# Shaping a minibinder against a Clostridium DUF6291 protein

The starting design is a 93-residue minibinder that lays its second and third helices across a mostly helical face of its target, a DUF6291 domain-containing protein from Clostridium.

Starting design: QDLEKELEEAEDRVADKLENTDDDEEIQKAYLEFVDMPMEYLLSIDSSSSGSSSAEKAEKRKLAKNALKRIKKFLRELLKRRRASSSSSSSSQ

Target: MAEKKSFVLYTDSRPQWEKLTDEQAGRVIKAAFTYSDIGEAPNFEAFPMEDLMFSVLKAQLDRDATKWEVSKKARSEAGKKGAEARWNKDE

This is the structural model for those sequences.
């Protein structure tokens, strides 16, 4: 079950974001949300500035998803053991 | 044009940083610093108004396009290293 994820933009990113026009930045941030939601990445081949920034965000989002998946497994296994002690296959 | 040389140096730096930290803020900073130079290169193509022929600009755009492909491939390879690292930790080939 995929949940909506969050990501953080640290203020140190401002210089790179300011190299984009408002329209370029809007395209990139909306693409990041879409990619985070459904895994679809737009084709920015004709838009090199957006392509660069989105490639960075995608790399970060992919890394965050890997870390979240590992953390989710650890929490799920711990919670599963507790719940299984009450309701599970010992029946 | 020195774009590829600068990319190689930047790739080595960012790969080293990303292998040595799990701090999300430092990682985002490293990614953004990595693309800062390619973004400046792209902006310089558009701002180059004197002396540039259309053939020169087309060549610079071709180099930028190739650099973009290289950057995207590099970021994919970094992700693969992070995935392998999280499952077996510290192993590099």

On binder helix 2, L32, V35, M39 and L42 cover a hydrophobic patch formed by target M49, L52, M53 and V56, while D36 and E40 pair with target K19. From helix 3, L68, I71 and L75 reach target L52 and S55.

All structures and binding outcomes here are computed predictions, and none comes from experiment. Each variant is built on and compared with the current lead, initially the starting design. Changes always refer to binder residues.

## 1. D36E/R83Y

Q: What does D36E/R83Y do to the starting design?

A: The modelled interface is essentially unchanged. The longer E36 keeps the hydrogen bond to target Q16 and the salt bridge to K19. Y83 rests against target T66, which arginine only grazed, without evident benefit.

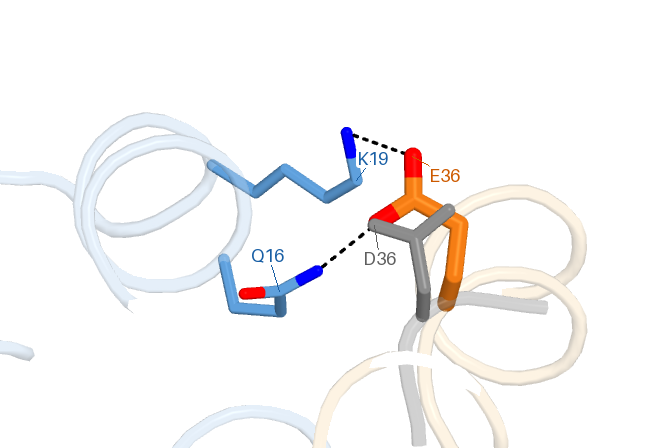
D36E beside target Q16 and K19, with the old side chain gray, the new one orange and target residues blue. Each close-up shows one of several predicted models, with close polar atoms joined by dashes; only those that persist from model to model count as bonds in the text.

## 2. P38L/L75S

Q: How does P38L/L75S fare?

A: The modelled interface improves, making this the current lead. L38 contacts target L52 as proline did, while S75 largely withdraws from target S55. Removing a proline may steady helix 2, though neither change is tested alone.

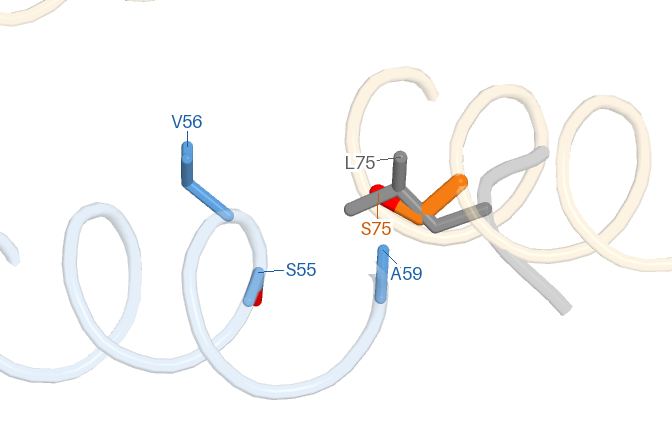
L75S with target S55, V56 and A59.

## 3. D36E/L43Y

Q: What follows from D36E/L43Y?

A: The modelled interface deteriorates, and the variant is dropped. E36 loses the salt bridge to target K19, and Y43 trades leucine's packing against that lysine for a hydrogen bond to its backbone. Since D36E was tolerated earlier, the bulky tyrosine is the likelier cause.

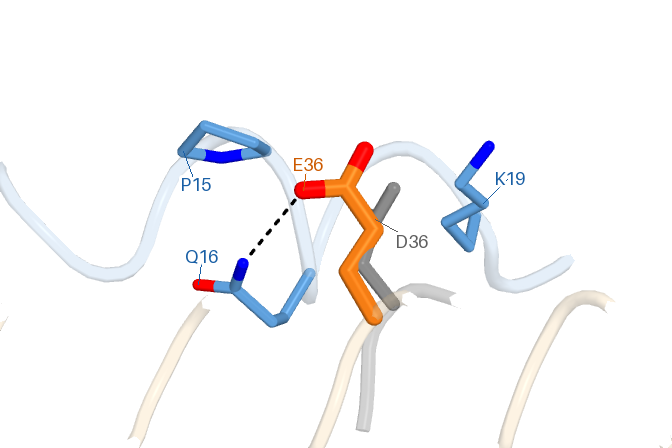
D36E near target P15, Q16 and K19.

## 4. V35A/L42I

Q: Does V35A/L42I make a difference?

A: The modelled interface holds level, so the current lead stays. I42 covers target P48 and M49 as leucine did. The smaller A35 only brushes target V56, suggesting that valine's contact there is dispensable.

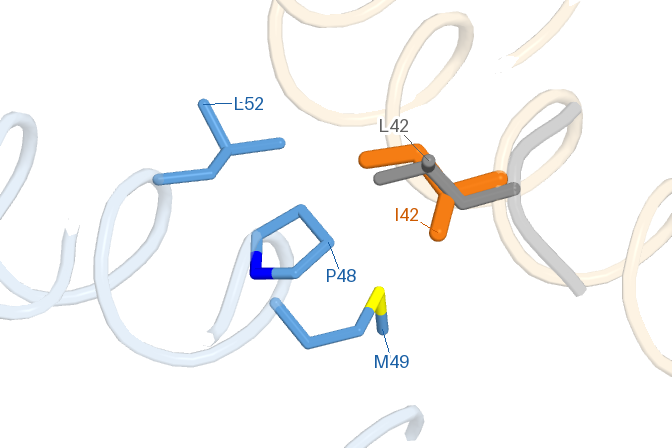
L42I with target P48, M49 and L52.

## 5. M39E/R82Y

Q: What is the effect of M39E/R82Y?

A: Little shifts in the modelled interface overall, and neither change is kept. E39 gains a salt bridge to target K19 but loses methionine's reach to M53. Y82 removes a positive charge beside target R63 and adds contact with T66. Gains and losses may cancel.

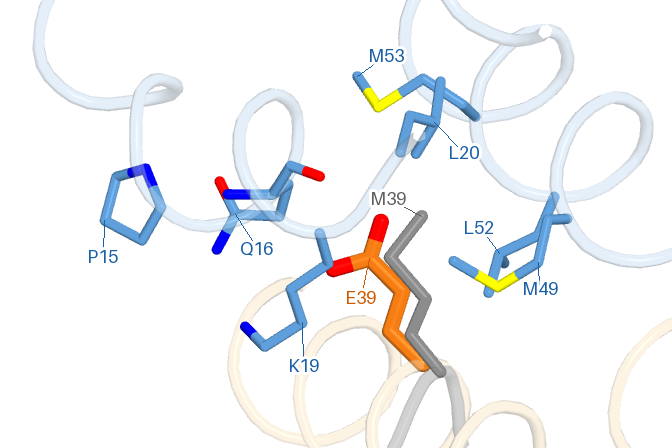
M39E among target Q16, K19, M49, L52 and M53.

## 6. V35A/L38V

Q: How does V35A/L38V compare with the current lead?

A: The modelled interface is comparable, and the current lead stands. V38 still meets target L52, while A35 again loosens contact with target V56. Both positions appear to tolerate smaller nonpolar side chains.

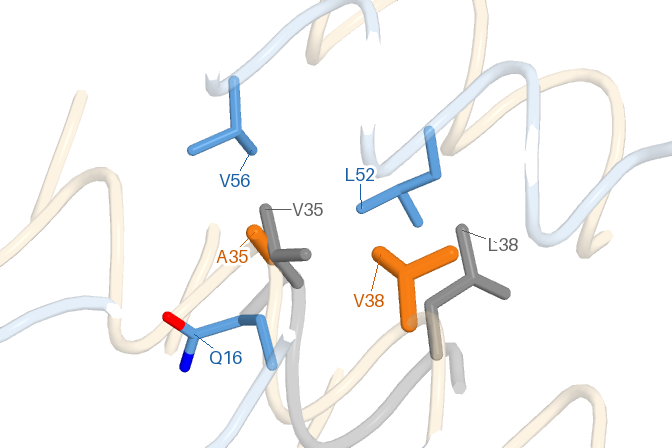
V35A/L38V facing target Q16, L52 and V56.

## 7. L43I/L79R

Q: What happens with L43I/L79R?

A: The modelled interface stays much the same, so the variant is set aside. I43 preserves contact with target K19 and M49. R79 gives up leucine's packing against target D62 and lies near the similarly charged K58, at no apparent net cost.

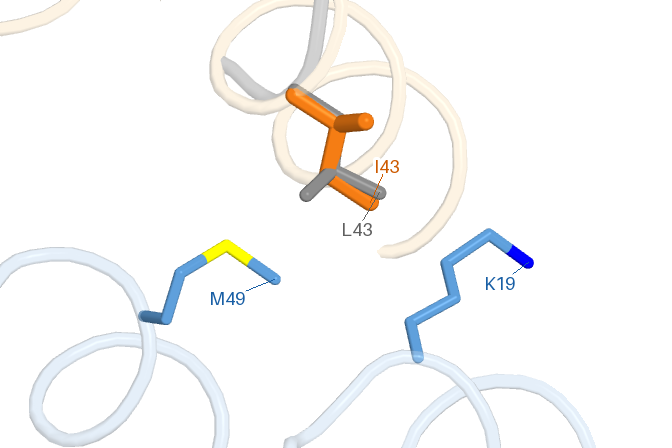
L43I beside target K19 and M49.

## 8. D36M/M39L/R82K

Q: Where does D36M/M39L/R82K leave the design?

A: With the modelled interface about level, the current lead remains. M36 replaces polar bonds with packing against target P15, Q16 and K19, which may compensate. L39 falls short of target M53, and K82 lies against target R63 as arginine did.

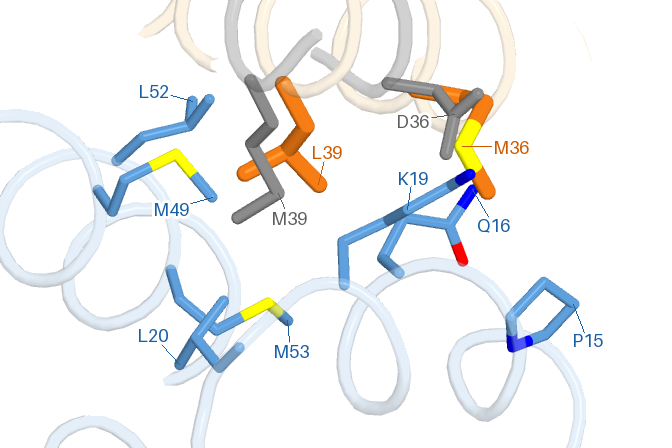
D36M/M39L among target P15, Q16, K19, M49, L52 and M53.

## 9. A64R/I71L/S86E

Q: What comes of A64R/I71L/S86E?

A: The modelled interface deteriorates, so this variant is discarded. Previously unengaged positions gain contacts: R64 meets target P48, and E86 forms a salt bridge with target R63. L71 stays on target L52, while binder L32 leaves target V56, as it also does in neutral variants. These contacts do not explain the decline.

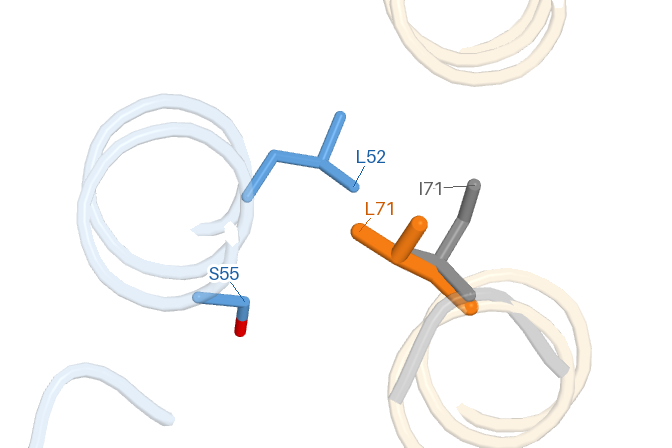
I71L with target L52 and S55.

## 10. L32M/L42F

Q: How does the design respond to L32M/L42F?

A: No real difference emerges in the modelled interface, and the current lead is retained. M32 exchanges target D12 for Q16 while keeping V56. F42 covers the same target P48 and M49 as leucine, so its ring finds no new partner.

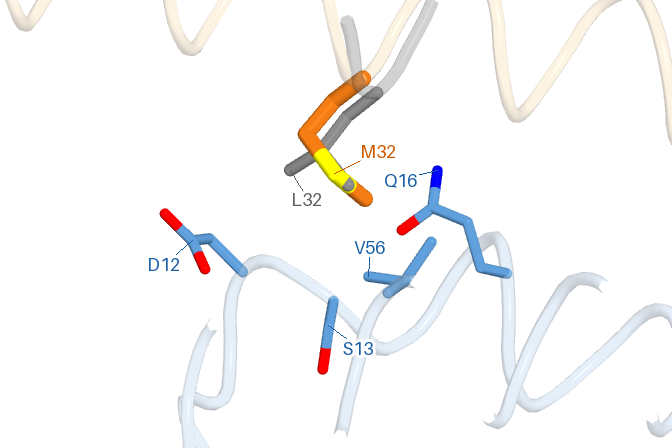
L32M near target D12, S13, Q16 and V56.

## 11. Q28R/R82A/S86E

Q: What results from Q28R/R82A/S86E?

A: This variant improves the modelled interface and becomes the current lead. R28 settles against target Q60, which glutamine only skimmed. A82 still contacts target R63 without placing a like charge beside it, and E86 newly reaches target T66. Added packing and reduced repulsion could both contribute.

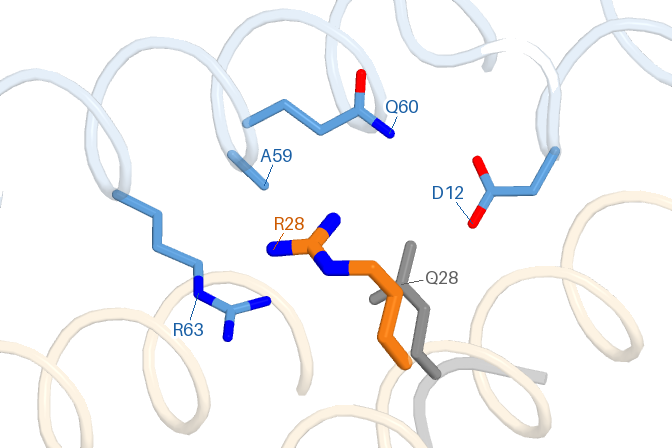
Q28R with target D12, A59, Q60 and R63.

## 12. V35A/S75L

Q: What does V35A/S75L do?

A: The modelled interface improves, and both changes are carried forward. The restored L75 spans target S55, V56 and A59, where serine made scant contact. A35 keeps target L52 but releases Q16 and V56, while binder L32 gains target S13 and Q16. Earlier V35A variants were neutral, which points toward leucine, although the changes may cooperate.

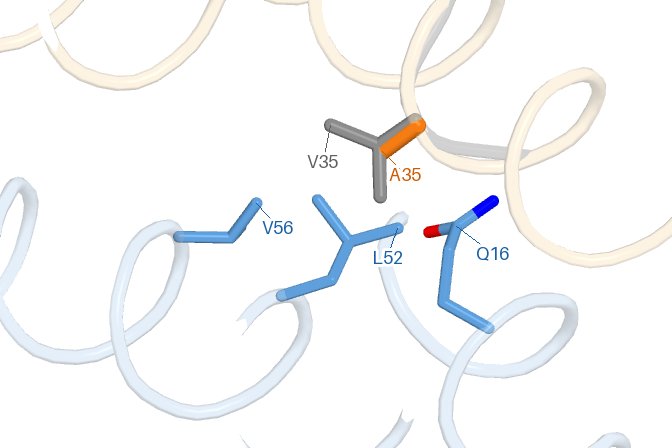
V35A facing target Q16, L52 and V56.

## 13. D24L/Y31K

Q: How does D24L/Y31K turn out?

A: The modelled interface deteriorates, leaving the current lead in place. L24 touches target R63 but cannot form aspartate's salt bridge. K31 loses tyrosine's light contact with target V56 and Q60. Either loss could matter.

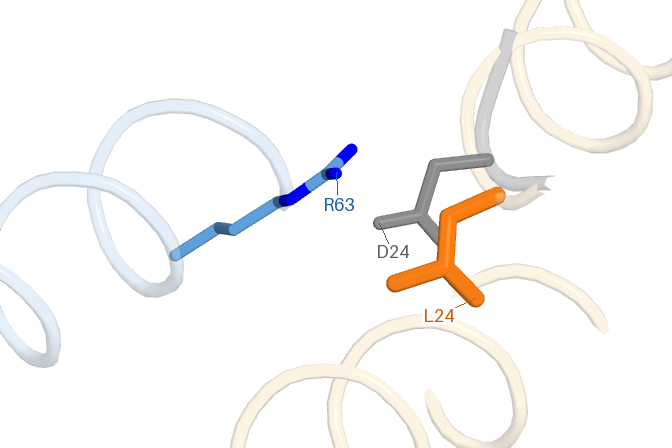
D24L beside target R63.

## 14. D24F/D36W/M39R

Q: What is the outcome of D24F/D36W/M39R?

A: The modelled interface deteriorates sharply, and the variant is rejected. The binder cannot be placed reliably, so its new contacts are unknown. Plausibly, it suffers from losing the acids paired with target R63 and K19 while putting a charge near the hydrophobic patch.

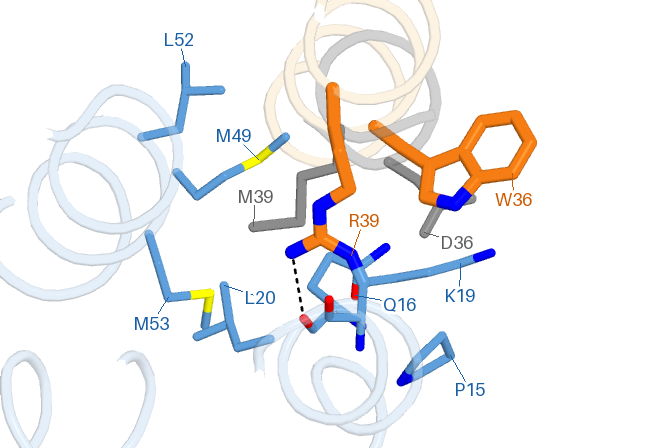
D36W/M39R with target Q16, K19, M49, L52 and M53.

## 15. R28F/E86T

Q: How does R28F/E86T perform?

A: A large deterioration of the modelled interface rules it out. In the current lead, R28 lies against target Y10, pairs with D12 and hydrogen-bonds to Q60, whereas F28 merely rests on target Q60. The shorter T86 nearly loses target T66 and V70. Arginine's missing polar bonds are a likely contributor.

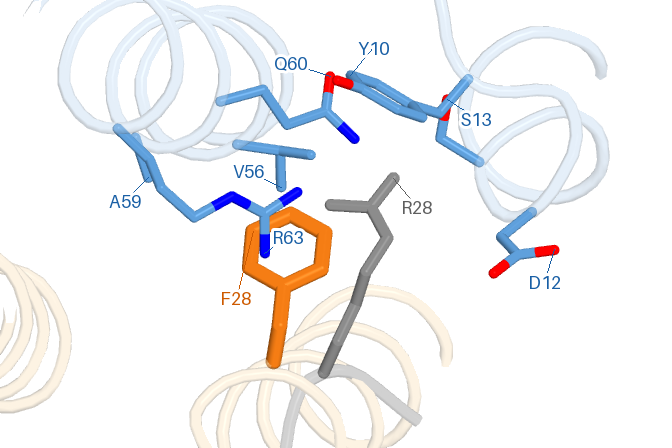
R28F among target Y10, D12, Q60 and R63.

## 16. E40D/I71L

Q: Does E40D/I71L make a difference?

A: The modelled interface is about as good as before, and the current lead stays. D40 keeps the salt bridge to target K19 without glutamate's packing, and L71 eases away from target L52. Neither loss seems critical.

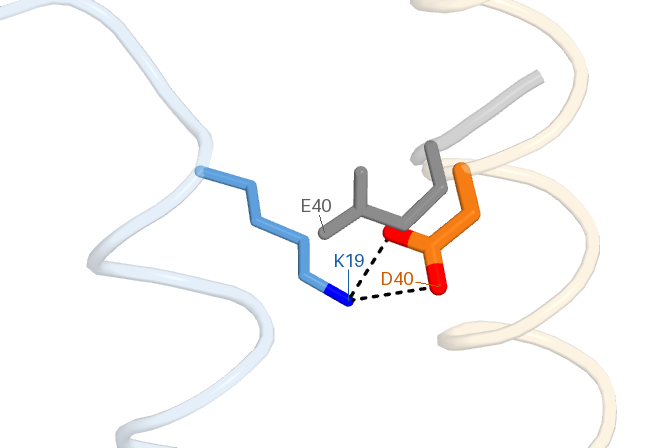
E40D beside target K19.

## 17. D24P/Y31I

Q: What follows from D24P/Y31I?

A: The modelled interface holds steady, and neither change is adopted. I31 loses tyrosine's faint contacts. P24 gives up the salt bridge to target R63, but binder E25 and E86 pair with that arginine instead. The lost D24 bridge alone therefore seems insufficient to explain variant 13.

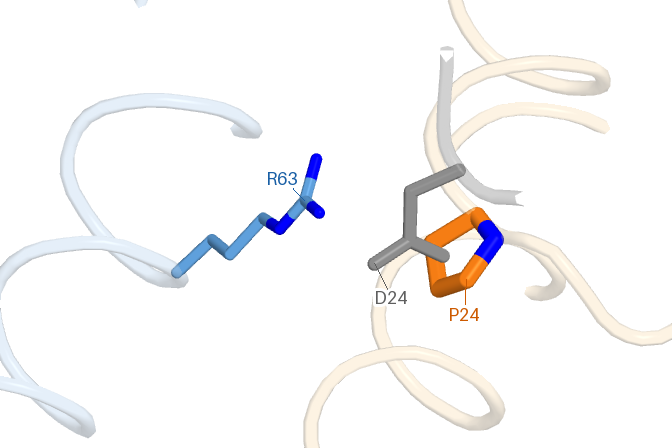
D24P beside target R63.

## 18. R28Q/L75D

Q: What happens with R28Q/L75D?

A: The modelled interface deteriorates greatly, so the current lead is kept. Q28 loses arginine's hold on target Y10, D12 and Q60. D75 hydrogen-bonds to target S55 and still touches A59, but loses V56 and brings charge to a largely nonpolar spot. Both changes may hurt.

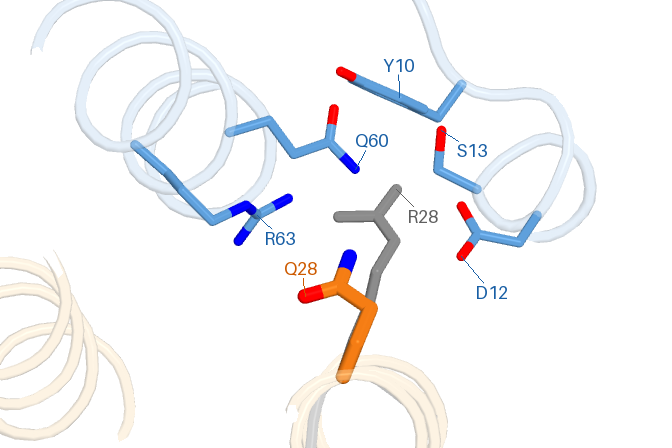
R28Q with target Y10, D12, Q60 and R63.

## The resulting design

Variant 12 is best overall, with a confidently predicted interface that is far better than the starting one. Its net changes are Q28R/V35A/P38L/R82A/S86E.

Final design: QDLEKELEEAEDRVADKLENTDDDEEIRKAYLEFADMLMEYLLSIDSSSSGSSSAEKAEKRKLAKNALKRIKKFLRELLKRARASESSSSSSQ

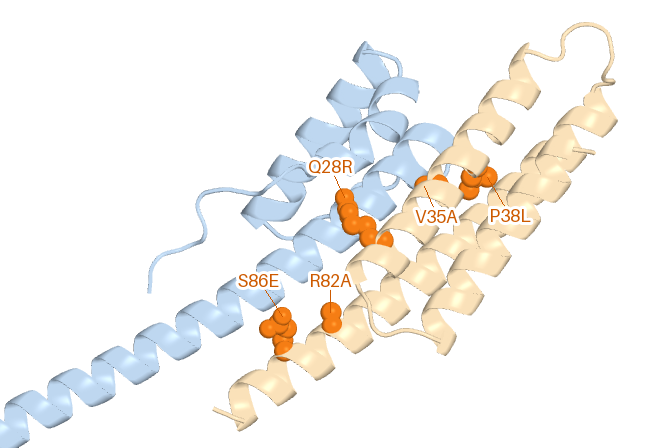
The final complex, with the target pale blue, the binder pale orange and side chains that differ from the start as orange spheres.

## What this target wants

The predictions favor a nonpolar center. Binder A35, L38, M39, L42, L43, L68 and I71 cover the surface around target M49 and L52, and L75 extends it to target V56 and A59. Modest hydrophobic swaps are often tolerated, though leucine is probably preferable to proline at position 38.

Around this center, the predictions favor complementary charges: binder R28 against target D12, binder D36 and E40 against target K19, binder K65 and K72 against target E45 and D51, and an acid near target R63. Binder position 36 also accepts methionine. The best design pairs a small, neutral A82 with an E86 long enough to reach target T66.

The predictions argue against replacing R28, placing aspartate at 75, or combining aromatics at 24 and 36 with arginine at 39. Variants carrying L43Y, A64R or D24L/Y31K also fare worse, though less severely. Because changes always come in groups, these preferences remain inferences.